# A three-helix minibinder against a DUF86 domain protein

The target is a DUF86 domain-containing protein from Cyanophyceae, and the binder is a 68-residue minibinder.

Target sequence: MAFLIENYDELMALHRVVMEAKFSVEPNDPVIQGSPFVSTIANQVVEALIEMEVEKEGETSRLKWQEWRKLSPERREYQIIQAKLKSNTSWKTWNFDQQVKYVKDLASPLQVADELISNFLN

Starting binder sequence: MSAEDLTKDTSEEEAEEIARELMEEAKRRGIDDPIDQVYWAAAQIRDKELRIKMHEAAQRLLGKLNAQ

Here is the predicted structure of the unmutated complex.
Amino acid sequence: MAFLIENYDELMALHRVVMEAKFSVEPNDPVIQGSPFVSTIANQVVEALIEMEVEKEGETSRLKWQEWRKLSPERREYQIIQAKLKSNTSWKTWNFDQQVKYVKDLASPLQVADELISNFLN
Amino acid sequence: MSAEDLTKDTSEEEAEEIARELMEEAKRRGIDDPIDQVYWAAAQIRDKELRIKMHEAAQRLLGKLNAQ
């Protein structure tokens, strides 16, 4: 089964649900937090919101979202990801490409610069 | 062993065997990325606590497979 969400307010609600599920402080579901399937949803919802806002208000909306998507050490989401990596160390036995993917999936829809990834892996 | 056999008392080794079978099924379904297989395996478990247990087992198994 497939379905389509075209309503802006419903897409925004879904975005907030995903953000809450992935970045809640406690307790959480680690299967949701690091899921590549949830990561796909998270990214696609934000991209749809961007396209709708650009259509209505112009490319300035894209720039605002791009800035919001940047993960940085000052953000609460950074602390949540860091705590997750410290609490379960199984990922340290994975190869480098898998570790990078895991960090990116944990962070989605936020985007992680390469320099920041190395901070998480070290 | 199958996902139906998973309980709170299932040993780590037994949980990893179940994870292996689920990850192989994921691969048969066209899920080629090993991390995607880990998460797919966990997603097959409806009970939250058991799903977390399966997720942990699949993560451990992935590390062991990488060491081969």

No binding measurement supports any verdict here: structures and outcomes alike are computed.

## The site

What does the binder face? Asp29, Pro30, Val31, Pro36 and Phe37 of the target form a mostly nonpolar stretch with an acidic edge. Nearby, Trp94, Gln98 and Lys101 add an aromatic ring, a polar side chain and a positive charge. The binder covers both areas with its helices 2 and 3.

How is a mutant judged? Each is compared with the current lead, at first the starting design. It replaces the lead only if it is predicted to bind better; otherwise its mutations are dropped.

## Around Pro36, Trp94 and Lys101

In the lead, binder Ile31 has no lasting contact, Ile35 lies against target Trp94, Gln98 and Lys101, and Asp36 touches Pro36 and forms a salt bridge with Lys101. Is predicted binding preserved, improved or reduced following Ile31Val/Ile35Val/Asp36Ser?

Preserved, more or less, so the lead stays. Val35 keeps all three of Ile35's contacts, Val31 grazes Phe37, and Ser36 still touches Pro36 but has no charge to pair with Lys101. Ile and Val are similar in character, which probably helps; whether one mutation offsets another is unknown.

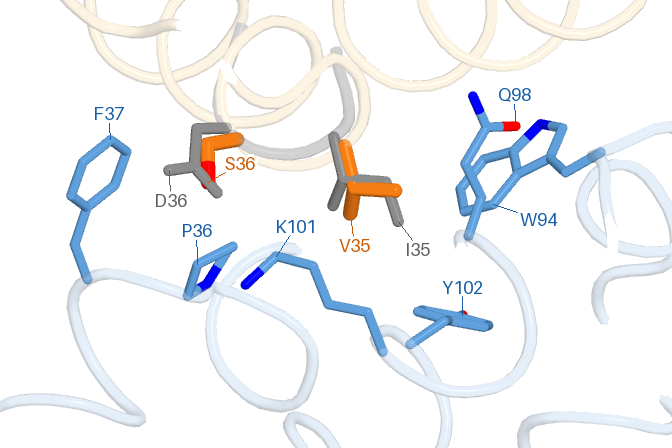
Ile35Val and Asp36Ser near target Pro36, Phe37, Trp94, Gln98, Lys101 and Tyr102, with the old side chain gray, the new one orange and the target's residues blue. Here and below, any dashes link polar atoms that lie close in one sampled model; the text counts only contacts that most of the models share.

## From Asp29 to Phe37

Helix 3 of the binder sets Lys48 against target Asp29 and Leu62 against Trp94 and Gln98, while Arg60 only brushes Ser90. Does Lys48Arg/Arg60Trp/Leu62Lys render the binder less effective at binding the target?

Yes, much less effective, by prediction. The modelled complex is too uncertain for the new contacts to be read. Putting a charged Lys where Leu62 met Trp94 is a plausible cause, but the three mutations can't be separated.

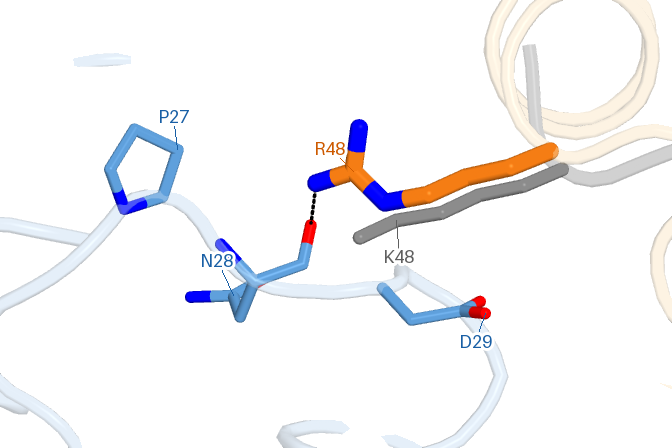
Lys48Arg near target Pro27, Asn28 and Asp29.

Binder Tyr39 rests on target Val31, Gly34, Ser35, Pro36 and Phe37, and its side chain hydrogen-bonds to the backbone of Gly34. Ile52 covers Pro30, and Glu56 has no lasting contact. Would you agree that the Tyr39His/Ile52Arg/Glu56Asp mutant is predicted to bind better than the current lead?

Disagree; it is expected to bind worse. His39 keeps the hydrogen bond but loses Val31 and Phe37. Arg52 trades Pro30 for a hydrogen bond to the backbone of Asn28, and Asp56 gains one to Asn88. Binder Gln59 also gains a hydrogen bond to Tyr102 but leaves Ser90. The new polar links seem not to repay the lost nonpolar contact.

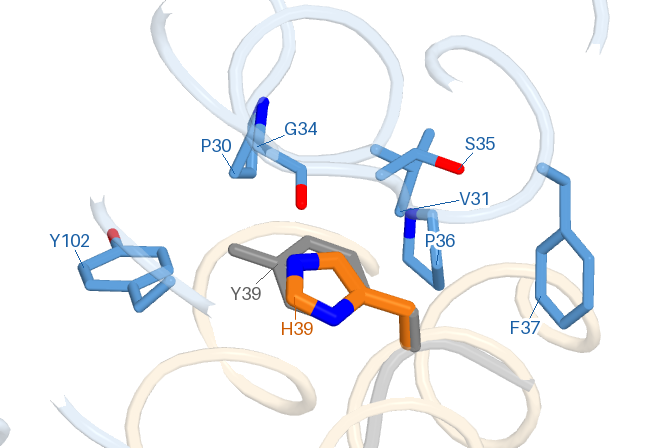
Tyr39His near target Pro30, Val31, Gly34, Ser35, Pro36, Phe37 and Tyr102.

Tyr39 is tested again, alongside Asp33, which sits in a loop against target Lys101, and Arg51, which touches Val31 and forms a salt bridge with Asp29. Does Asp33Tyr/Tyr39Gly/Arg51Lys make this a better binder, by prediction?

No, a far worse one. Gly39 only skims Pro36 and Phe37, and Tyr33 has no steady contact. Lys51 keeps both of Arg51's contacts, but Lys48 loses Asp29 and Gln59 loses Ser90. Gly has no side chain to replace the ring, a likely part of the loss, though Asp33Tyr may share in it.

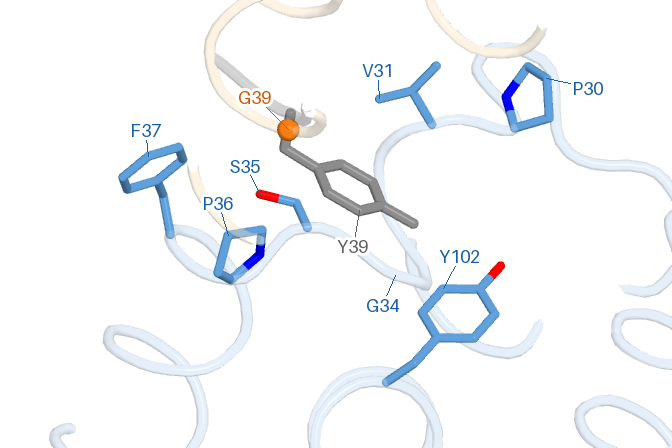
Tyr39Gly near target Pro30, Val31, Gly34, Ser35, Pro36, Phe37 and Tyr102.

## The Trp94 and Lys101 side

Ile35 of the binder, still resting on target Trp94, Gln98 and Lys101, now changes alone. Is the Ile35His mutant predicted to be a stronger binder?

No, it's a weaker one. His35 stays against Trp94 and Lys101 and reaches Tyr102, but gives up Gln98. As nothing else changes, the loss belongs to this mutation. His is more polar than Ile, which probably suits this position less well.

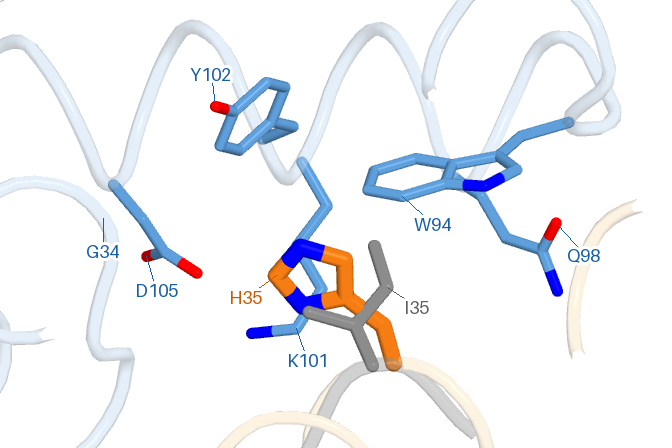
Ile35His near target Gly34, Trp94, Gln98, Lys101, Tyr102 and Asp105.

On helix 3 of the binder, His55 touches target Pro30 and Val31, Arg60 brushes Ser90, and Asn66 hydrogen-bonds to Gln98. Is predicted binding preserved, improved or reduced following His55Arg/Arg60Gln/Asn66Ser?

Preserved, near enough, and the lead stays. Ser66 keeps the hydrogen bond to Gln98, and Gln60 makes one to Ser90. Arg55 holds Val31 but loses Pro30 and lies near Lys84, another positive charge. Elsewhere, Ile35 gains Tyr102 and Ile52 gains Val31, while Gln59 loses Ser90. These gains and losses may simply cancel.

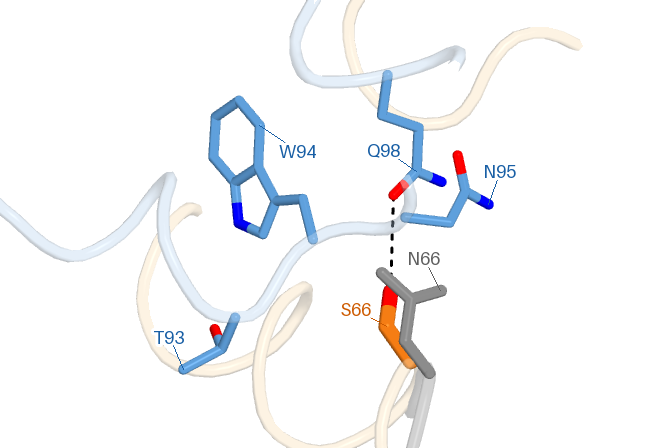
Asn66Ser near target Thr93, Trp94, Asn95 and Gln98.

Asp36 of the binder touches target Pro36 and pairs with Lys101, Ala42 sits against Val31, and Gly63 lightly meets Thr93 and Trp94. Does Asp36Leu/Ala42Gly/Gly63Ala render the binder less effective at binding the target?

Yes, far less effective, the prediction says. With no dependable model of the complex, the new contacts are unknown. Leu36 can't form a salt bridge with Lys101, which may contribute, but blame can't be divided among the three.

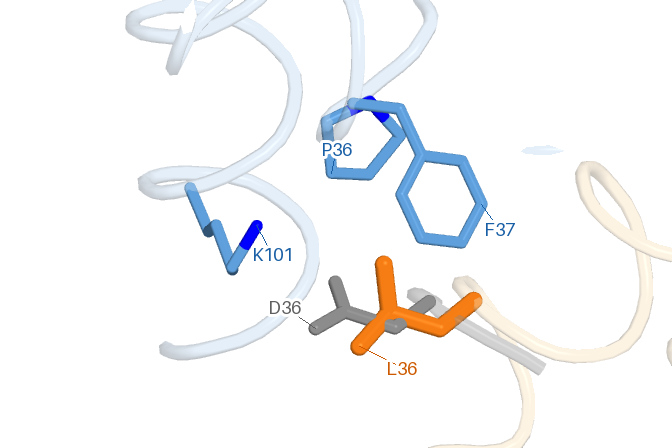
Asp36Leu near target Pro36, Phe37 and Lys101.

## Asp29 and the Gln98 side

Lys48 of the binder lies against target Asp29 and is now the only residue to change. Would you agree that the Lys48Gln mutant is predicted to bind better than the current lead?

Disagree; it is predicted to bind worse. Gln48 hardly reaches Asp29. It also lacks the positive charge that suits an acidic neighbour, so lost contact, lost charge or both could explain the drop.

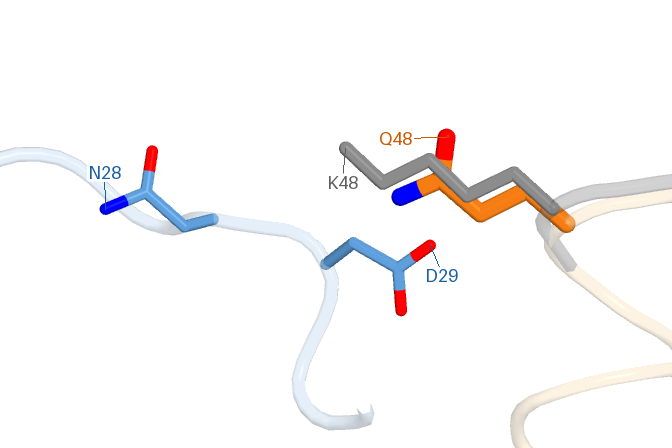
Lys48Gln near target Asn28 and Asp29.

Binder Pro34 just reaches target Gln98, Ile35 rests on Trp94, Gln98 and Lys101, and Leu62 covers Trp94 and Gln98. Does Pro34Phe/Ile35Met/Leu62Ala make this a better binder, by prediction?

No, a worse one. Met35 keeps all of Ile35's contacts and Phe34 is no closer to Gln98 than Pro34 was. Ala62 barely meets Trp94 and loses Gln98, and His55 drops Val31. Ala's smaller side chain probably covers less of the site, though the mutations were not tested apart.

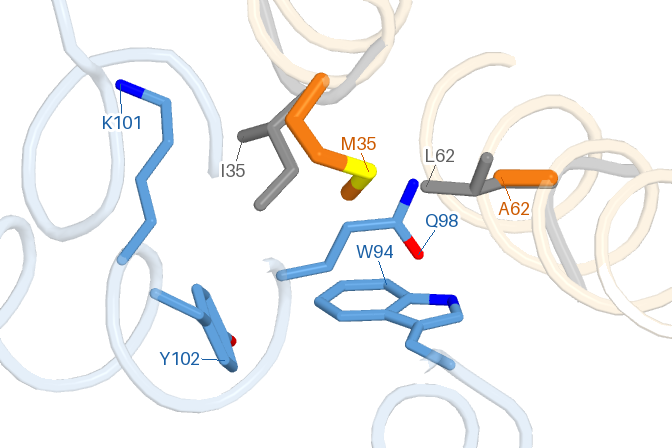
Ile35Met and Leu62Ala near target Trp94, Gln98, Lys101 and Tyr102.

Three familiar binder positions change together: Ile35 on target Trp94, Gln98 and Lys101, Lys48 on Asp29, and Asn66, hydrogen-bonded to Gln98. Is the Ile35Ala/Lys48Glu/Asn66Gln mutant predicted to be a stronger binder?

No, it's a much weaker one. The model is again too unsure to show new contacts. Glu48 would put a negative charge near negative Asp29, a likely handicap, but Ala35 also offers less nonpolar surface, and the shares can't be told apart.

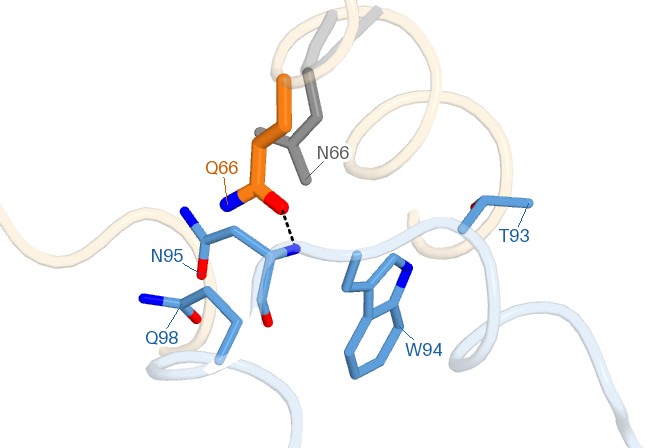
Asn66Gln near target Thr93, Trp94, Asn95 and Gln98.

## Val31 and its surroundings

His55 of the binder, in contact with target Pro30 and Val31, is replaced on its own. Is predicted binding preserved, improved or reduced following His55Phe?

Reduced. Phe55 stays on Pro30 but loses Val31. An aromatic, nonpolar side chain is evidently not enough here; the lost Val31 contact is the likelier reason.

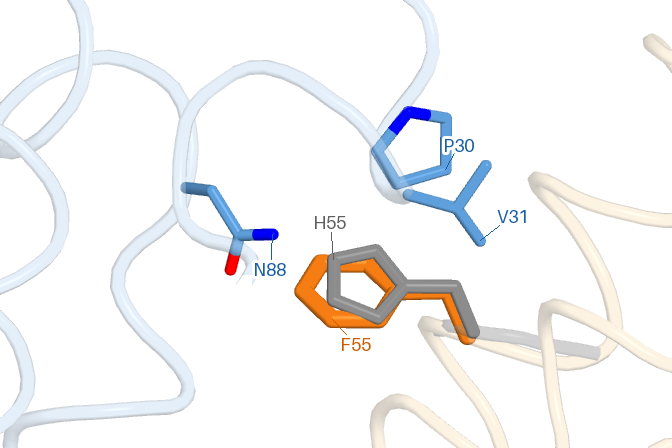
His55Phe near target Pro30, Val31 and Asn88.

Binder Asp9 and Val38 have no steady contact with the target, while Lys48 rests on target Asp29. Does Asp9Asn/Val38Ile/Lys48Val render the binder less effective at binding the target?

No, more effective, by prediction, and all three mutations pass into a new lead. Val48 stays against Asp29, Ile38 reaches Trp94, and Gln59 loses Ser90. Ile38's added nonpolar contact may help, but the gain can't be assigned to any one mutation.

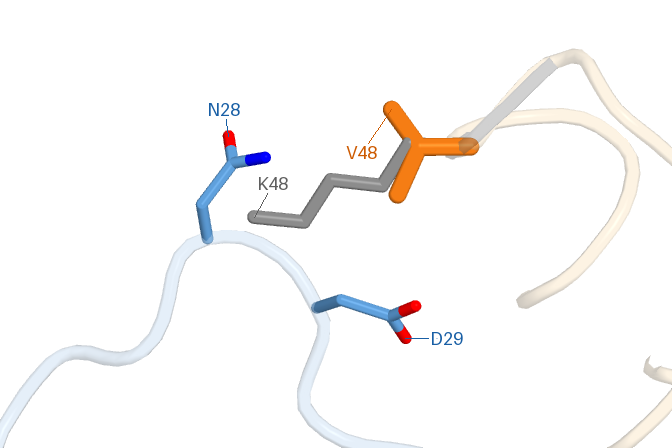
Lys48Val near target Asn28 and Asp29.

In this new lead, binder His55 touches target Val31 but not Pro30. Would you agree that the His55Val mutant is predicted to bind better than the current lead?

Agree, it is expected to bind better, and it becomes the lead. Val55 keeps Val31, Arg51 now touches Val31 too, and Gln59 gains a hydrogen bond to Tyr102, although Ile38 loses Trp94. The gain belongs to this single mutation, perhaps because a nonpolar side chain suits nonpolar Val31.

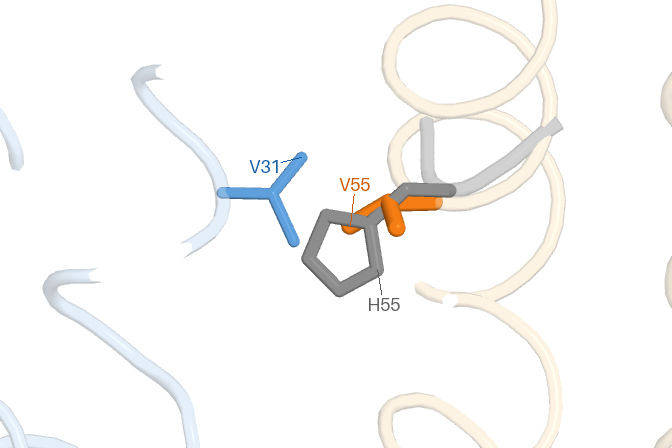
His55Val near target Val31.

Ser2, Glu21 and Ala43 of the binder all lack steady target contacts. Does Ser2Arg/Glu21Ala/Ala43Asp make this a better binder, by prediction?

Yes, it does, and all three mutations are carried forward. Asp43 just meets Phe37, Val48 rests on Asp29, and Arg2 and Ala21 still touch nothing steadily. These contacts don't explain the gain, nor show which mutation brings it.

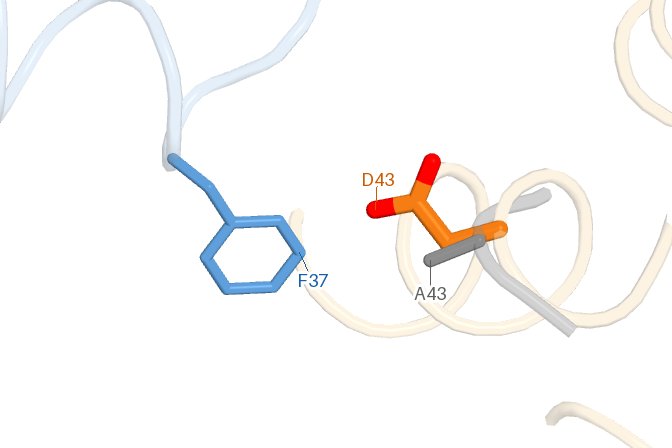
Ala43Asp near target Phe37.

Tyr39 of the binder still lies across target Val31, Gly34, Ser35, Pro36 and Phe37. Is the Tyr39Asn mutant predicted to be a stronger binder?

No, it's a far weaker one. Asn39 keeps Ser35, Pro36 and Phe37 but loses Val31 and Gly34. This time the large loss rests on one mutation, probably because small, polar Asn can't replace a broad aromatic ring.

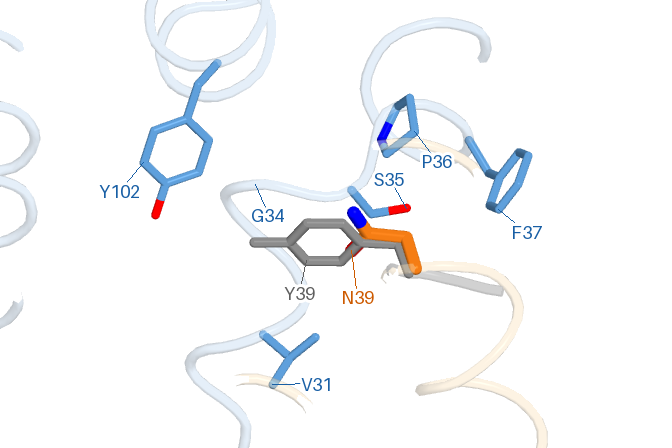
Tyr39Asn near target Val31, Gly34, Ser35, Pro36, Phe37 and Tyr102.

Binder Pro34 grazes target Gln98 and Val55 touches Val31. Gln59 hydrogen-bonds to Asn88 and Tyr102, lies on Trp94 and makes a backbone hydrogen bond to it. Is predicted binding preserved, improved or reduced following Pro34Gln/Val55Trp/Gln59Trp?

Reduced, and heavily. Gln34 gains a hydrogen bond to Gln98, Trp55 keeps Val31, and Trp59 spreads over Asn88, Ser90, Trp91, Trp94 and Tyr102. Yet Gln59's hydrogen bonds are gone, Arg51 loses Val31 and Leu62 loses Gln98. Two bulky Trp residues may disturb their neighbours, but the mutations remain unseparated.

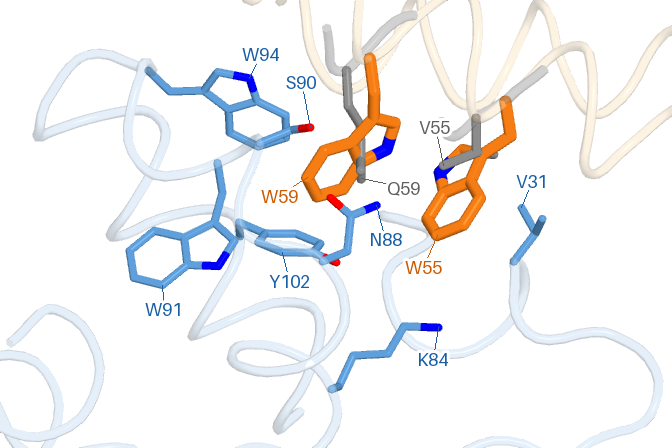
Gln59Trp and Val55Trp near target Val31, Lys84, Asn88, Ser90, Trp91, Trp94 and Tyr102.

## The finished interface

Which design is best overall? It is the lead that gained Ser2Arg/Glu21Ala/Ala43Asp, on top of Asp9Asn/Val38Ile/Lys48Val and His55Val. It is predicted to bind far better than the starting design.

Final binder sequence: MRAEDLTKNTSEEEAEEIARALMEEAKRRGIDDPIDQIYWAADQIRDVELRIKMVEAAQRLLGKLNAQ

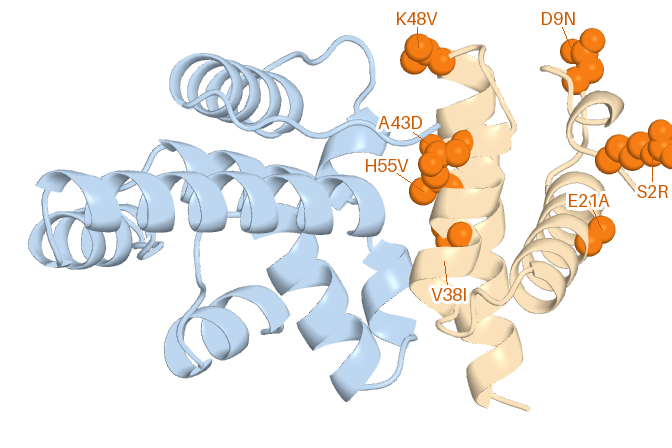
The whole final complex, with the target pale blue, the binder pale orange and the side chains that differ from the start shown as orange spheres.

## What this target wants from a binder

Which positions carry the interface? The predictions most clearly favor Tyr at binder position 39, spread over target Val31 to Phe37: Asn alone is costly, and the mutants with His or Gly also do worse. Position 35 favors a nonpolar side chain against Trp94, Gln98 and Lys101. His alone weakens binding, Val is tolerated in company, and the mutants with Met or Ala fall behind. Leu62 also looks worth keeping beside Trp94, though it was never tested alone.

What suits position 55? Val, which keeps to target Val31; Phe loses that contact and does worse. At position 48, facing Asp29, Gln is worse than Lys, while Val appears in an improved group, so a positive charge doesn't seem essential.

What of the polar partners? Arg51 pairs with Asp29, Asp36 with Lys101, and Gln59 and Asn66 supply hydrogen bonds. Keeping them is the cautious choice, although mutants with Ser at 36 or 66 hold level.

What should be avoided? The predictions disfavor trimming or replacing the Tyr39 ring, and advise caution with a charge at position 62, a negative charge facing Asp29, and bulky Trp at positions 55 and 59. The last three rest on grouped mutations, so they remain suspicions.